# Mutating a minibinder against ribulose-phosphate 3-epimerase

Target, ribulose-phosphate 3-epimerase: MKSSIRISASILSADFGKLNSEIQEVEPFVDMLHVDVMDGHFVPNLTIGPAVVKCINTKLPVDVHLMISDPGKYAPEFSGHCQMISFHAELFSREKLAAMVKQTKKLGVKVGLALNPDKPISLLEPVIDKLDYILIMSVFAGFGGQKFIPETIEKIRALRARGFSGDIEVDGGINPDTIHLAYEAGANIFVAGNAIFGQADRKKAVRLLRQSLMH

Starting binder: NRPLEEFKELVRKQAYAEEFDEENMRREFREFFEELEKDEEMDDSDFYLVMTRSFFKLDELRFALEAGKLSDEELEEEVERILETVERYAQ

Predicted complex (target, then binder):
């Protein structure tokens, strides 16, 4: 049950003062852009909103990760500027989660649910057949540069073992030493931020990620 | 350009193979890339990096074809785009 492999470059570690220039540098070599939206309430950090995202100039699919306490209110503001939207399952009760997924699909984007390291895949049960992808956080949401939490890999294996055929995305501590672990467990979209934008030689950084996936 | 021609040959071989054998495809490209990696200037080049990305794009296209989400004509168009892109970075 193999899905296509994609590297999603997280702009969290990019220089926001020259964001489109930063994106252009890696655009020929990566498969997607990952945009981390933080509101200071769901997570203790604040990043960017729709006004900045609409200014992104790229041919790549844009993958918006909403780490915000009210994704229902703000998802529509992003939907014209991205192809994928994820939000955290823990924000909603069972009934509200199903309604939120349905509402977000009506925006015409691929819909994903994110799980922090301490949240079980059972939170997805009400809607799993409706999801385009699942985002497994391998660090706690809120900050870049954190160390990969290997225990989260077991969620990836469990999702594939139950027959989930959609994309499984992994975000947090992805680098040439950890990406293979997530791949072997069944993930196929790998979010890398500091491992790309935090490096002096960003082309080499992407090359090392691809070599790890190739071997 | 020998590496360019070898890469194009592998892409066409695997794109139009009647049966999709992802393990065999990956092995053939891995062997190709391992040989190129012996040359440090090639290993550091945009050409090498674009070829590795193109392999993963081809892998995606073959899964889409097998799933019925891509027509034979669409595959041909995407393969030619891959080859044109790689050719640009070869010089």
């Amino acid at each position: 049950m193999k899905s296509s492999i994609r590297i999603s470059a997280s702009i969290l570690s990019a220089d926001f003062g020259k964001l489109n220039s930063e994106i252009q540098e890696v655009e020929p070599f990566v498969d997607m852009l990952h945009v981390d939206v933080m509101d200071g309430h769901f997570v203790p950090n604040l990043t960017i909103g729709p006004a900045v995202v609409k200014c992104i100039n790229t041919k790549l699919p844009v993958d918006v990760h909403l780490m915000i306490s009210d994704p229902g209110k703000y998802a529509p503001e992003f939907s014209g500027h991205c192809q994928m939207i994820s939000f955290h399952a823990e924000l909603f009760s069972r009934e509200k989660l199903a309604a939120m997924v349905k509402q977000t699909k009506k925006l015409g984007v691929k819909v994903g649910l994110a799980l922090n390291p301490d949240k079980p895949i059972s939170l997805l049960e009400p809607v799993i057949d409706k999801l385009d992808y699942i985002l497994i956080m391998s660090v706690f949401a809120g900050f870049g540069g954190q160390k990969f939490i290997p225990e989260t890999i077991e969620k990836i294996r469990a999702l594939r073992a139950r027959g989930f055929s959609g994309d499984i995305e992994v975000d947090g501590g992805i680098n040439p030493d950890t990406i293979h672990l997530a791949y072997e467990a069944g993930a196929n979209i790998f979010v890398a931020g500091n491992a790309i934008f935090g490096q002096a030689d960003r082309k080499k950084a992407v090359r090392l990620l691809r070599q790890s996936l190739m071997h | 350009n020998r590496p360019l021609e070898e890469f194009k040959e592998l892409v066409r071989k695997q794109a139009y193979a009647e049966e999709f054998d992802e393990e065999n495809m990956r092995r053939e490209f891995r062997e190709f890339f391992e040989e190129l990696e012996k040359d440090e200037e090639m290993d550091d080049s945009d050409f090498y990096l674009v070829m590795t990305r193109s392999f993963f794009k081809l892998d995606e296209l073959r899964f889409a074809l097998e799933a019925g989400k891509l027509s034979d004509e669409e595959l041909e168009e995407e393969v030619e785009r891959i080859l044109e892109t790689v050719e640009r970075y070869a010089q």

All structures here are computed, and every binding outcome is inferred from them rather than measured.

## 1. D43L

D43L, in the binder's third helix, is predicted to boost binding greatly over the starting design. Asp43 forms a salt bridge with target Arg207 and a hydrogen bond to target Gln211. Leucine gives up both, but still rests against Arg207 and keeps the backbone hydrogen bond to it. Elsewhere, binder Glu60 gains a salt bridge with target Arg6. A nonpolar side chain may better suit the hydrocarbon stem of Arg207. This mutant becomes the working design, the basis for comparison.

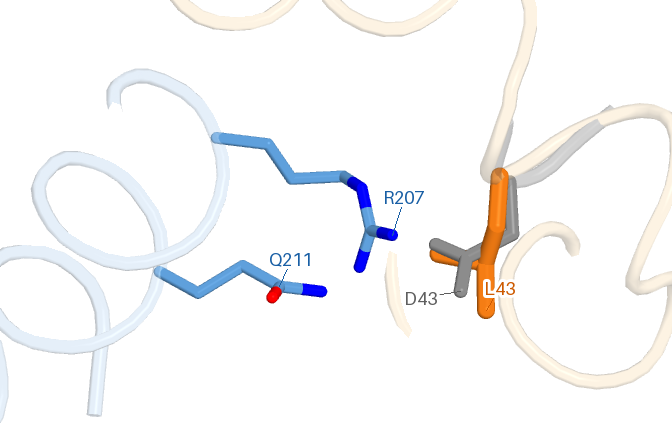
D43L beside target Arg207 and Gln211, with the old side chain gray, the new one orange and target residues blue. Each close-up shows one of several predicted models, with close polar atoms joined by dashes; the text goes by what most predictions agree on, which may be fewer bonds.

## 2. L49E

In the fourth helix, L49E is predicted to diminish binding sharply. Leu49 nestles among target Phe29, Lys203, Val206 and Arg207, whereas the mutant cannot be placed reliably on the target. Burying a carboxylate here probably costs more than the nearby positive charges repay. Leu49 stays.

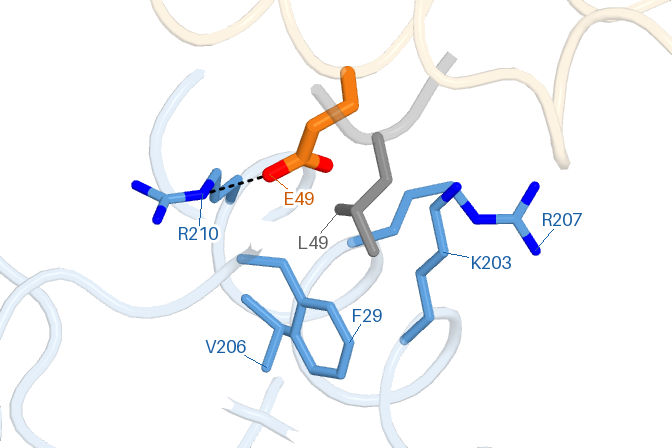
L49E with target Phe29, Lys203, Val206, Arg207 and Arg210.

## 3. E37H

Predicted binding diminishes with E37H, in the second helix. Histidine preserves the hydrogen bond that Glu37 makes to target Gln211, although binder Asp46 loses its close packing with target Lys203. These contacts do not clearly explain the decline. The working design keeps Glu37.

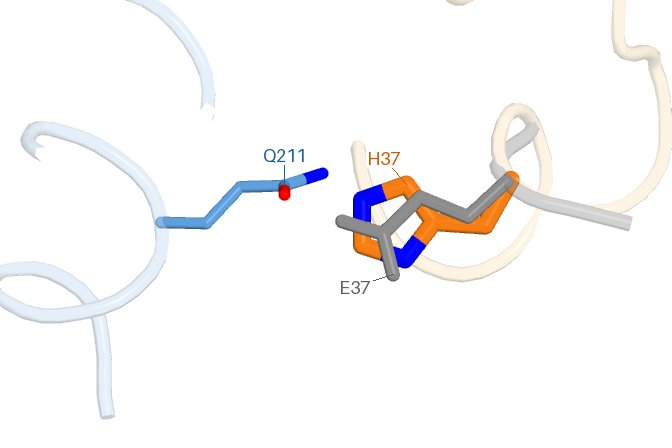
E37H next to target Gln211.

## 4. F56Q

The fourth-helix mutation F56Q is predicted to diminish binding severely. Phe56 lies against a largely nonpolar patch formed by target Ile5, Arg210, Leu213 and Met214. With glutamine, the binder's placement becomes uncertain. A smaller, polar amide is probably a poor substitute for the broad ring covering this patch, and Phe56 is retained.

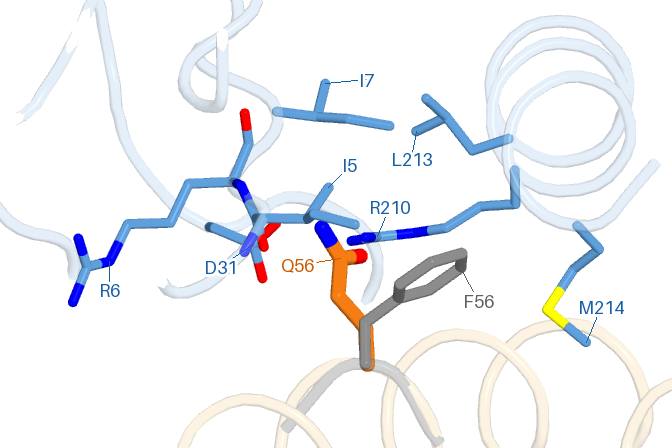
F56Q, laid onto the earlier design's pose, near target Ile5, Arg210, Leu213 and Met214.

## 5. E37W

With E37W, predicted binding is greatly diminished. The hydrogen bond to target Gln211 disappears, and tryptophan only grazes that residue and target His215. Binder Arg30 also loses contact with target Met214. Taken with the histidine mutant, this suggests that a flexible carboxylate suits the site better than a ring. The mutation is dropped.

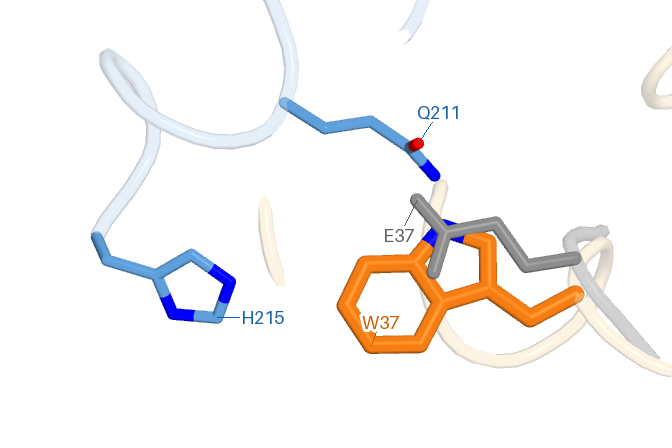
E37W beside target Gln211 and His215.

## 6. R53L

R53L, in the fourth helix, is predicted to diminish binding drastically. Arg53 engages a target loop, hydrogen-bonding to the backbone of Pro28 and Val30, forming a salt bridge with Asp31, and lying against Pro28 and Phe29. It also touches target Arg210 despite their like charges. The leucine mutant has no dependable modelled arrangement, plausibly because hydrocarbon alone cannot replace those polar bonds. Arg53 stays.

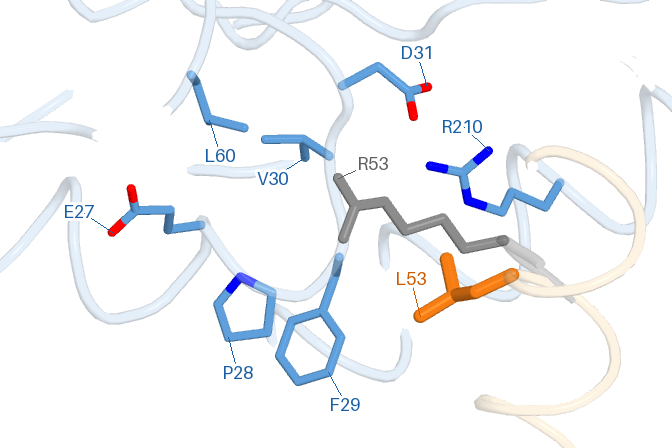
R53L with target Pro28, Phe29, Val30, Asp31 and Arg210.

## 7. R53D

Predicted binding also diminishes steeply with R53D, and the binder's position is again uncertain. Aspartate is much shorter than arginine, cannot donate hydrogen bonds to the target loop's backbone, and would bring negative charge toward target Asp31. Any of these could contribute. The working design is unchanged.

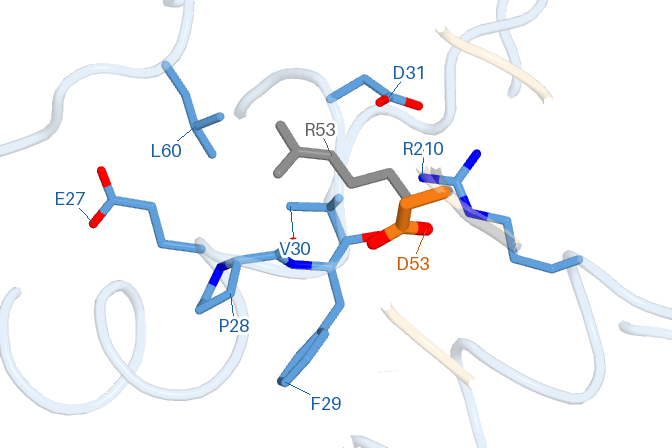
R53D, laid onto the earlier design's pose, near target Pro28, Phe29, Val30, Asp31 and Arg210.

## 8. E60D

Shortening a fourth-helix side chain through E60D is predicted to diminish binding. Glu60 touches target Ser4 and forms a salt bridge with target Arg6. Aspartate keeps the Ser4 contact but trades the bridge for a hydrogen bond to the backbone of target Ile5. The contacts alone do not establish that this trade causes the decline. Glu60 is kept.

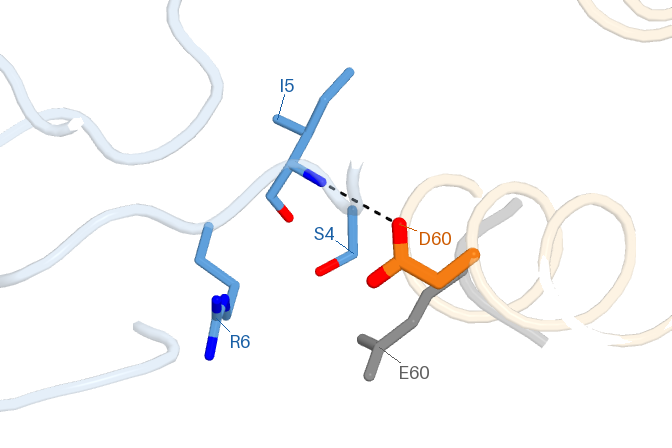
E60D alongside target Ser4, Ile5 and Arg6.

## 9. T52L

A large boost in binding is predicted for T52L, in the fourth helix. Thr52 contacts only target Arg210, while leucine keeps that contact and also reaches target Met214. The longer, nonpolar side chain probably extends the hydrophobic patch shared with binder Phe56. Leu52 joins Leu43 in the working design.

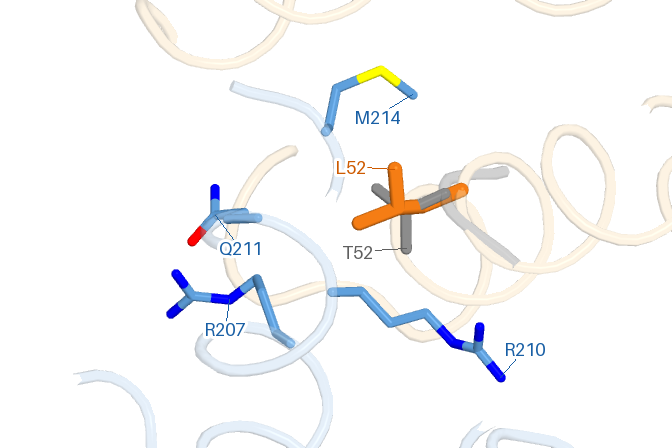
T52L with target Arg207, Arg210, Gln211 and Met214.

## 10. E60N

E60N leaves predicted binding essentially unchanged. Like aspartate, asparagine touches target Ser4, bonds to the backbone of target Ile5 and lacks the bridge to target Arg6. That bridge therefore seems dispensable, at least with Leu52 present. The matching contacts do not explain why the two substitutions fare differently. Glu60 remains.

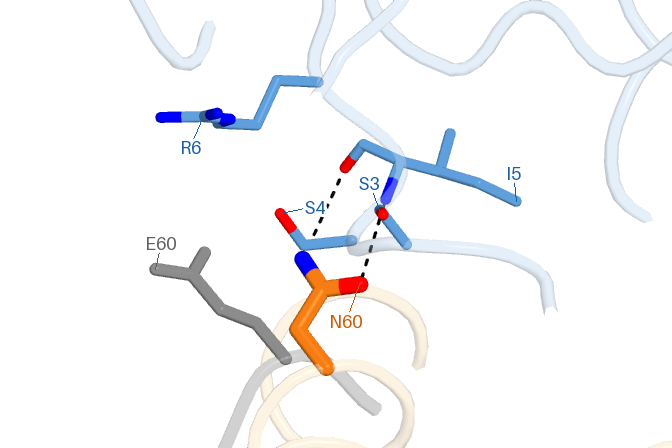
E60N near target Ser3, Ser4, Ile5 and Arg6.

## 11. F55Y

Binding is predicted to hold steady with F55Y, in the fourth helix. Either ring lies against target Met214, so the added hydroxyl appears tolerated. Binder Arg26 gains a hydrogen bond to the backbone of Met214, without evident net benefit. The mutation is not carried forward.

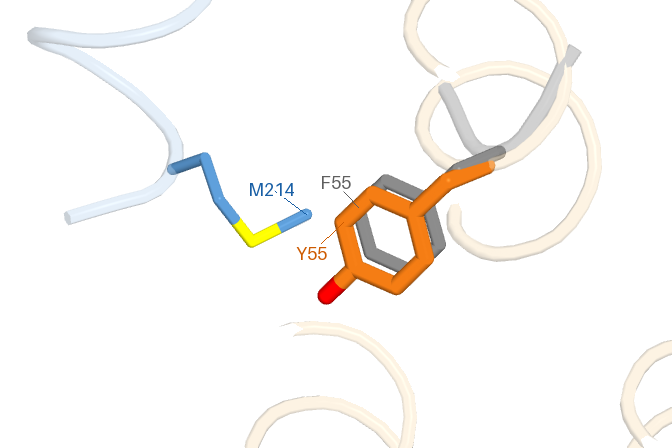
F55Y beside target Met214.

## 12. R53N

R53N is predicted to diminish binding greatly. Asparagine touches target Phe29 and hydrogen-bonds to target Arg210, removing a close pairing of positive charges. However, the bonds to the target's Pro28 and Val30 backbone and to Asp31 are gone. Holding this loop apparently matters more than relieving the repulsion, and Arg53 stays.

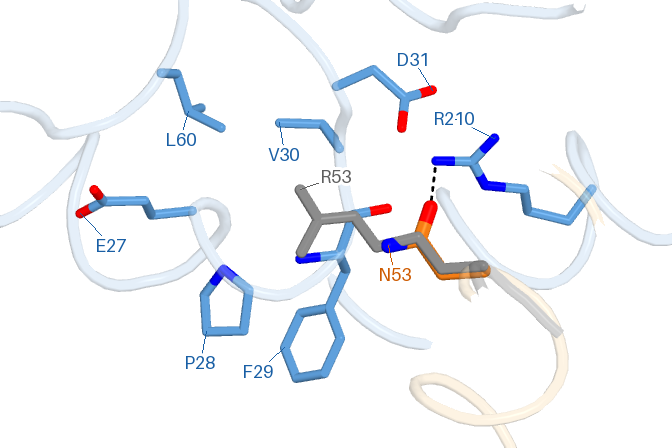
R53N among target Pro28, Phe29, Val30, Asp31 and Arg210.

## 13. A67E

A67E, farther along the fourth helix, makes no appreciable difference to predicted binding. Ala67 touches target Met1, while glutamate finds no lasting partner. Chain ends are often mobile, so this contact may be worth little. The working design keeps alanine.

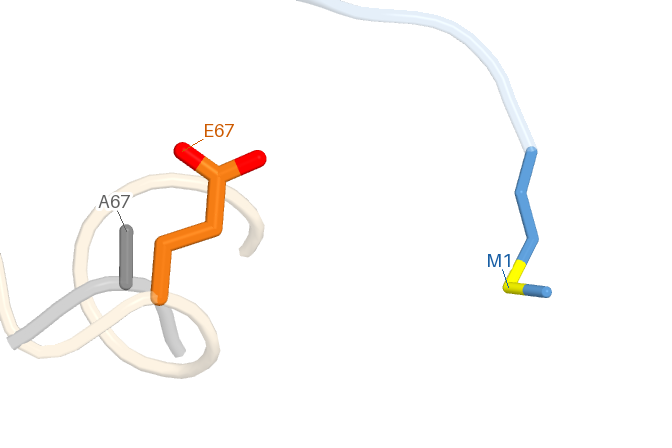
A67E near target Met1.

## 14. F55R

Diminished binding is predicted for F55R. Arginine gives up the ring's contact with target Met214 and forms no stable replacement. Binder Arg26 loses its hydrogen bond to the backbone of target Leu213, though binder Glu22 gains contact with target Lys2. Since tyrosine is tolerated, an aromatic face against the methionine seems to be the useful feature. Phe55 is retained.

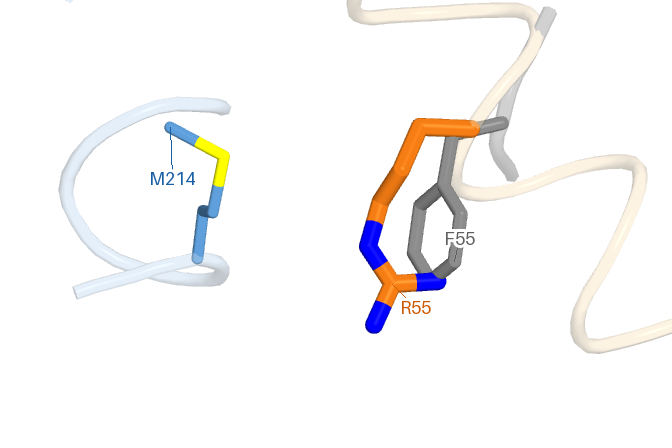
F55R next to target Met214.

## 15. D59L

D59L, in the fourth helix, is predicted to boost binding. Asp59 has no persistent target contact, and leucine only brushes target Ile5. Binder Arg26 gains a hydrogen bond to the backbone of target Met214, but that also happens with F55Y, to no advantage. Removing a charge beside a nonpolar patch may help, although the contacts offer only a thin explanation. Leu59 enters the working design.

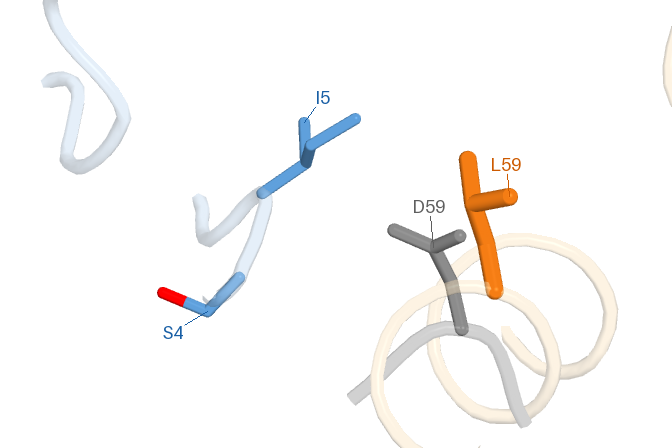
D59L with target Ser4 and Ile5.

## 16. R53E

The charge reversal R53E is predicted to diminish binding severely. Glutamate retains contact with target Arg210 but loses all of arginine's links to the target loop. Binder Asp46 and Val50 also part from target Phe29, and binder Leu49 from target Val206. This spreading loss suggests that Arg53 helps seat the neighboring stretch of helix. The mutant is set aside.

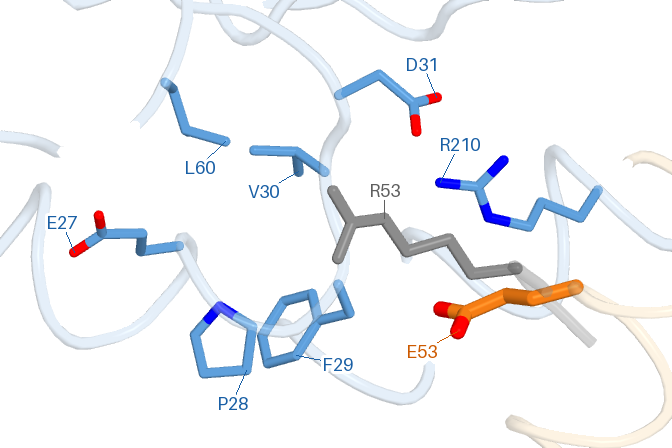
R53E beside target Pro28, Phe29, Val30, Asp31 and Arg210.

## 17. D46K

Early in the fourth helix, D46K is predicted to diminish binding. Asp46 touches target Phe29 and forms a salt bridge with target Lys203. Lysine touches both residues but puts a like charge in place of the bridge, which probably accounts for the decline. Asp46 stays.

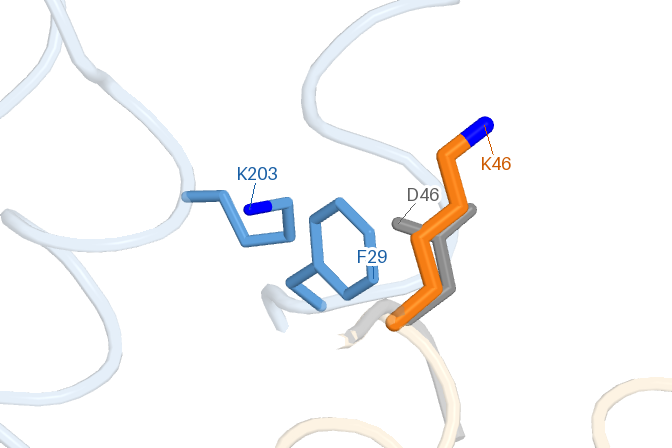
D46K with target Phe29 and Lys203.

## The resulting design

The best design in the series combines D43L, T52L and D59L. Its interface is modelled with confidence, and it is predicted to bind far better than the starting binder.

Final sequence: NRPLEEFKELVRKQAYAEEFDEENMRREFREFFEELEKDEEMLDSDFYLVMLRSFFKLLELRFALEAGKLSDEELEEEVERILETVERYAQ

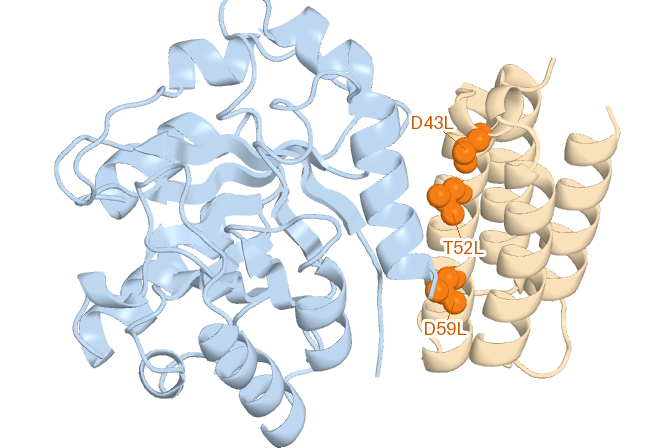
The whole final complex, with the target pale blue, the binder pale orange and the side chains changed by D43L, T52L and D59L as orange spheres.

## What this target wants from a binder

The predictions favor an interface carried mainly by the binder's fourth helix. Position 53 calls for arginine, whose reach, hydrogen-bond donors and charge match the target loop from Pro28 to Asp31. Leucine, asparagine and both acids are strongly disfavored there.

Around it, the predictions favor nonpolar side chains: binder Leu49 between target Phe29 and Val206, binder Leu52 and Phe56 over target Arg210 and Met214, and an aromatic ring at binder position 55. Leucine also outperforms aspartate at binder positions 43 and 59. Glutamate at 49, glutamine at 56 and arginine at 55 are best avoided.

Among the binder's polar positions, the predictions prefer Asp46 to a lysine facing target Lys203, and Glu37 to histidine or tryptophan beside target Gln211. Binder position 60 accepts glutamate or asparagine but fares worse with aspartate, while position 67 tolerates either alanine or glutamate.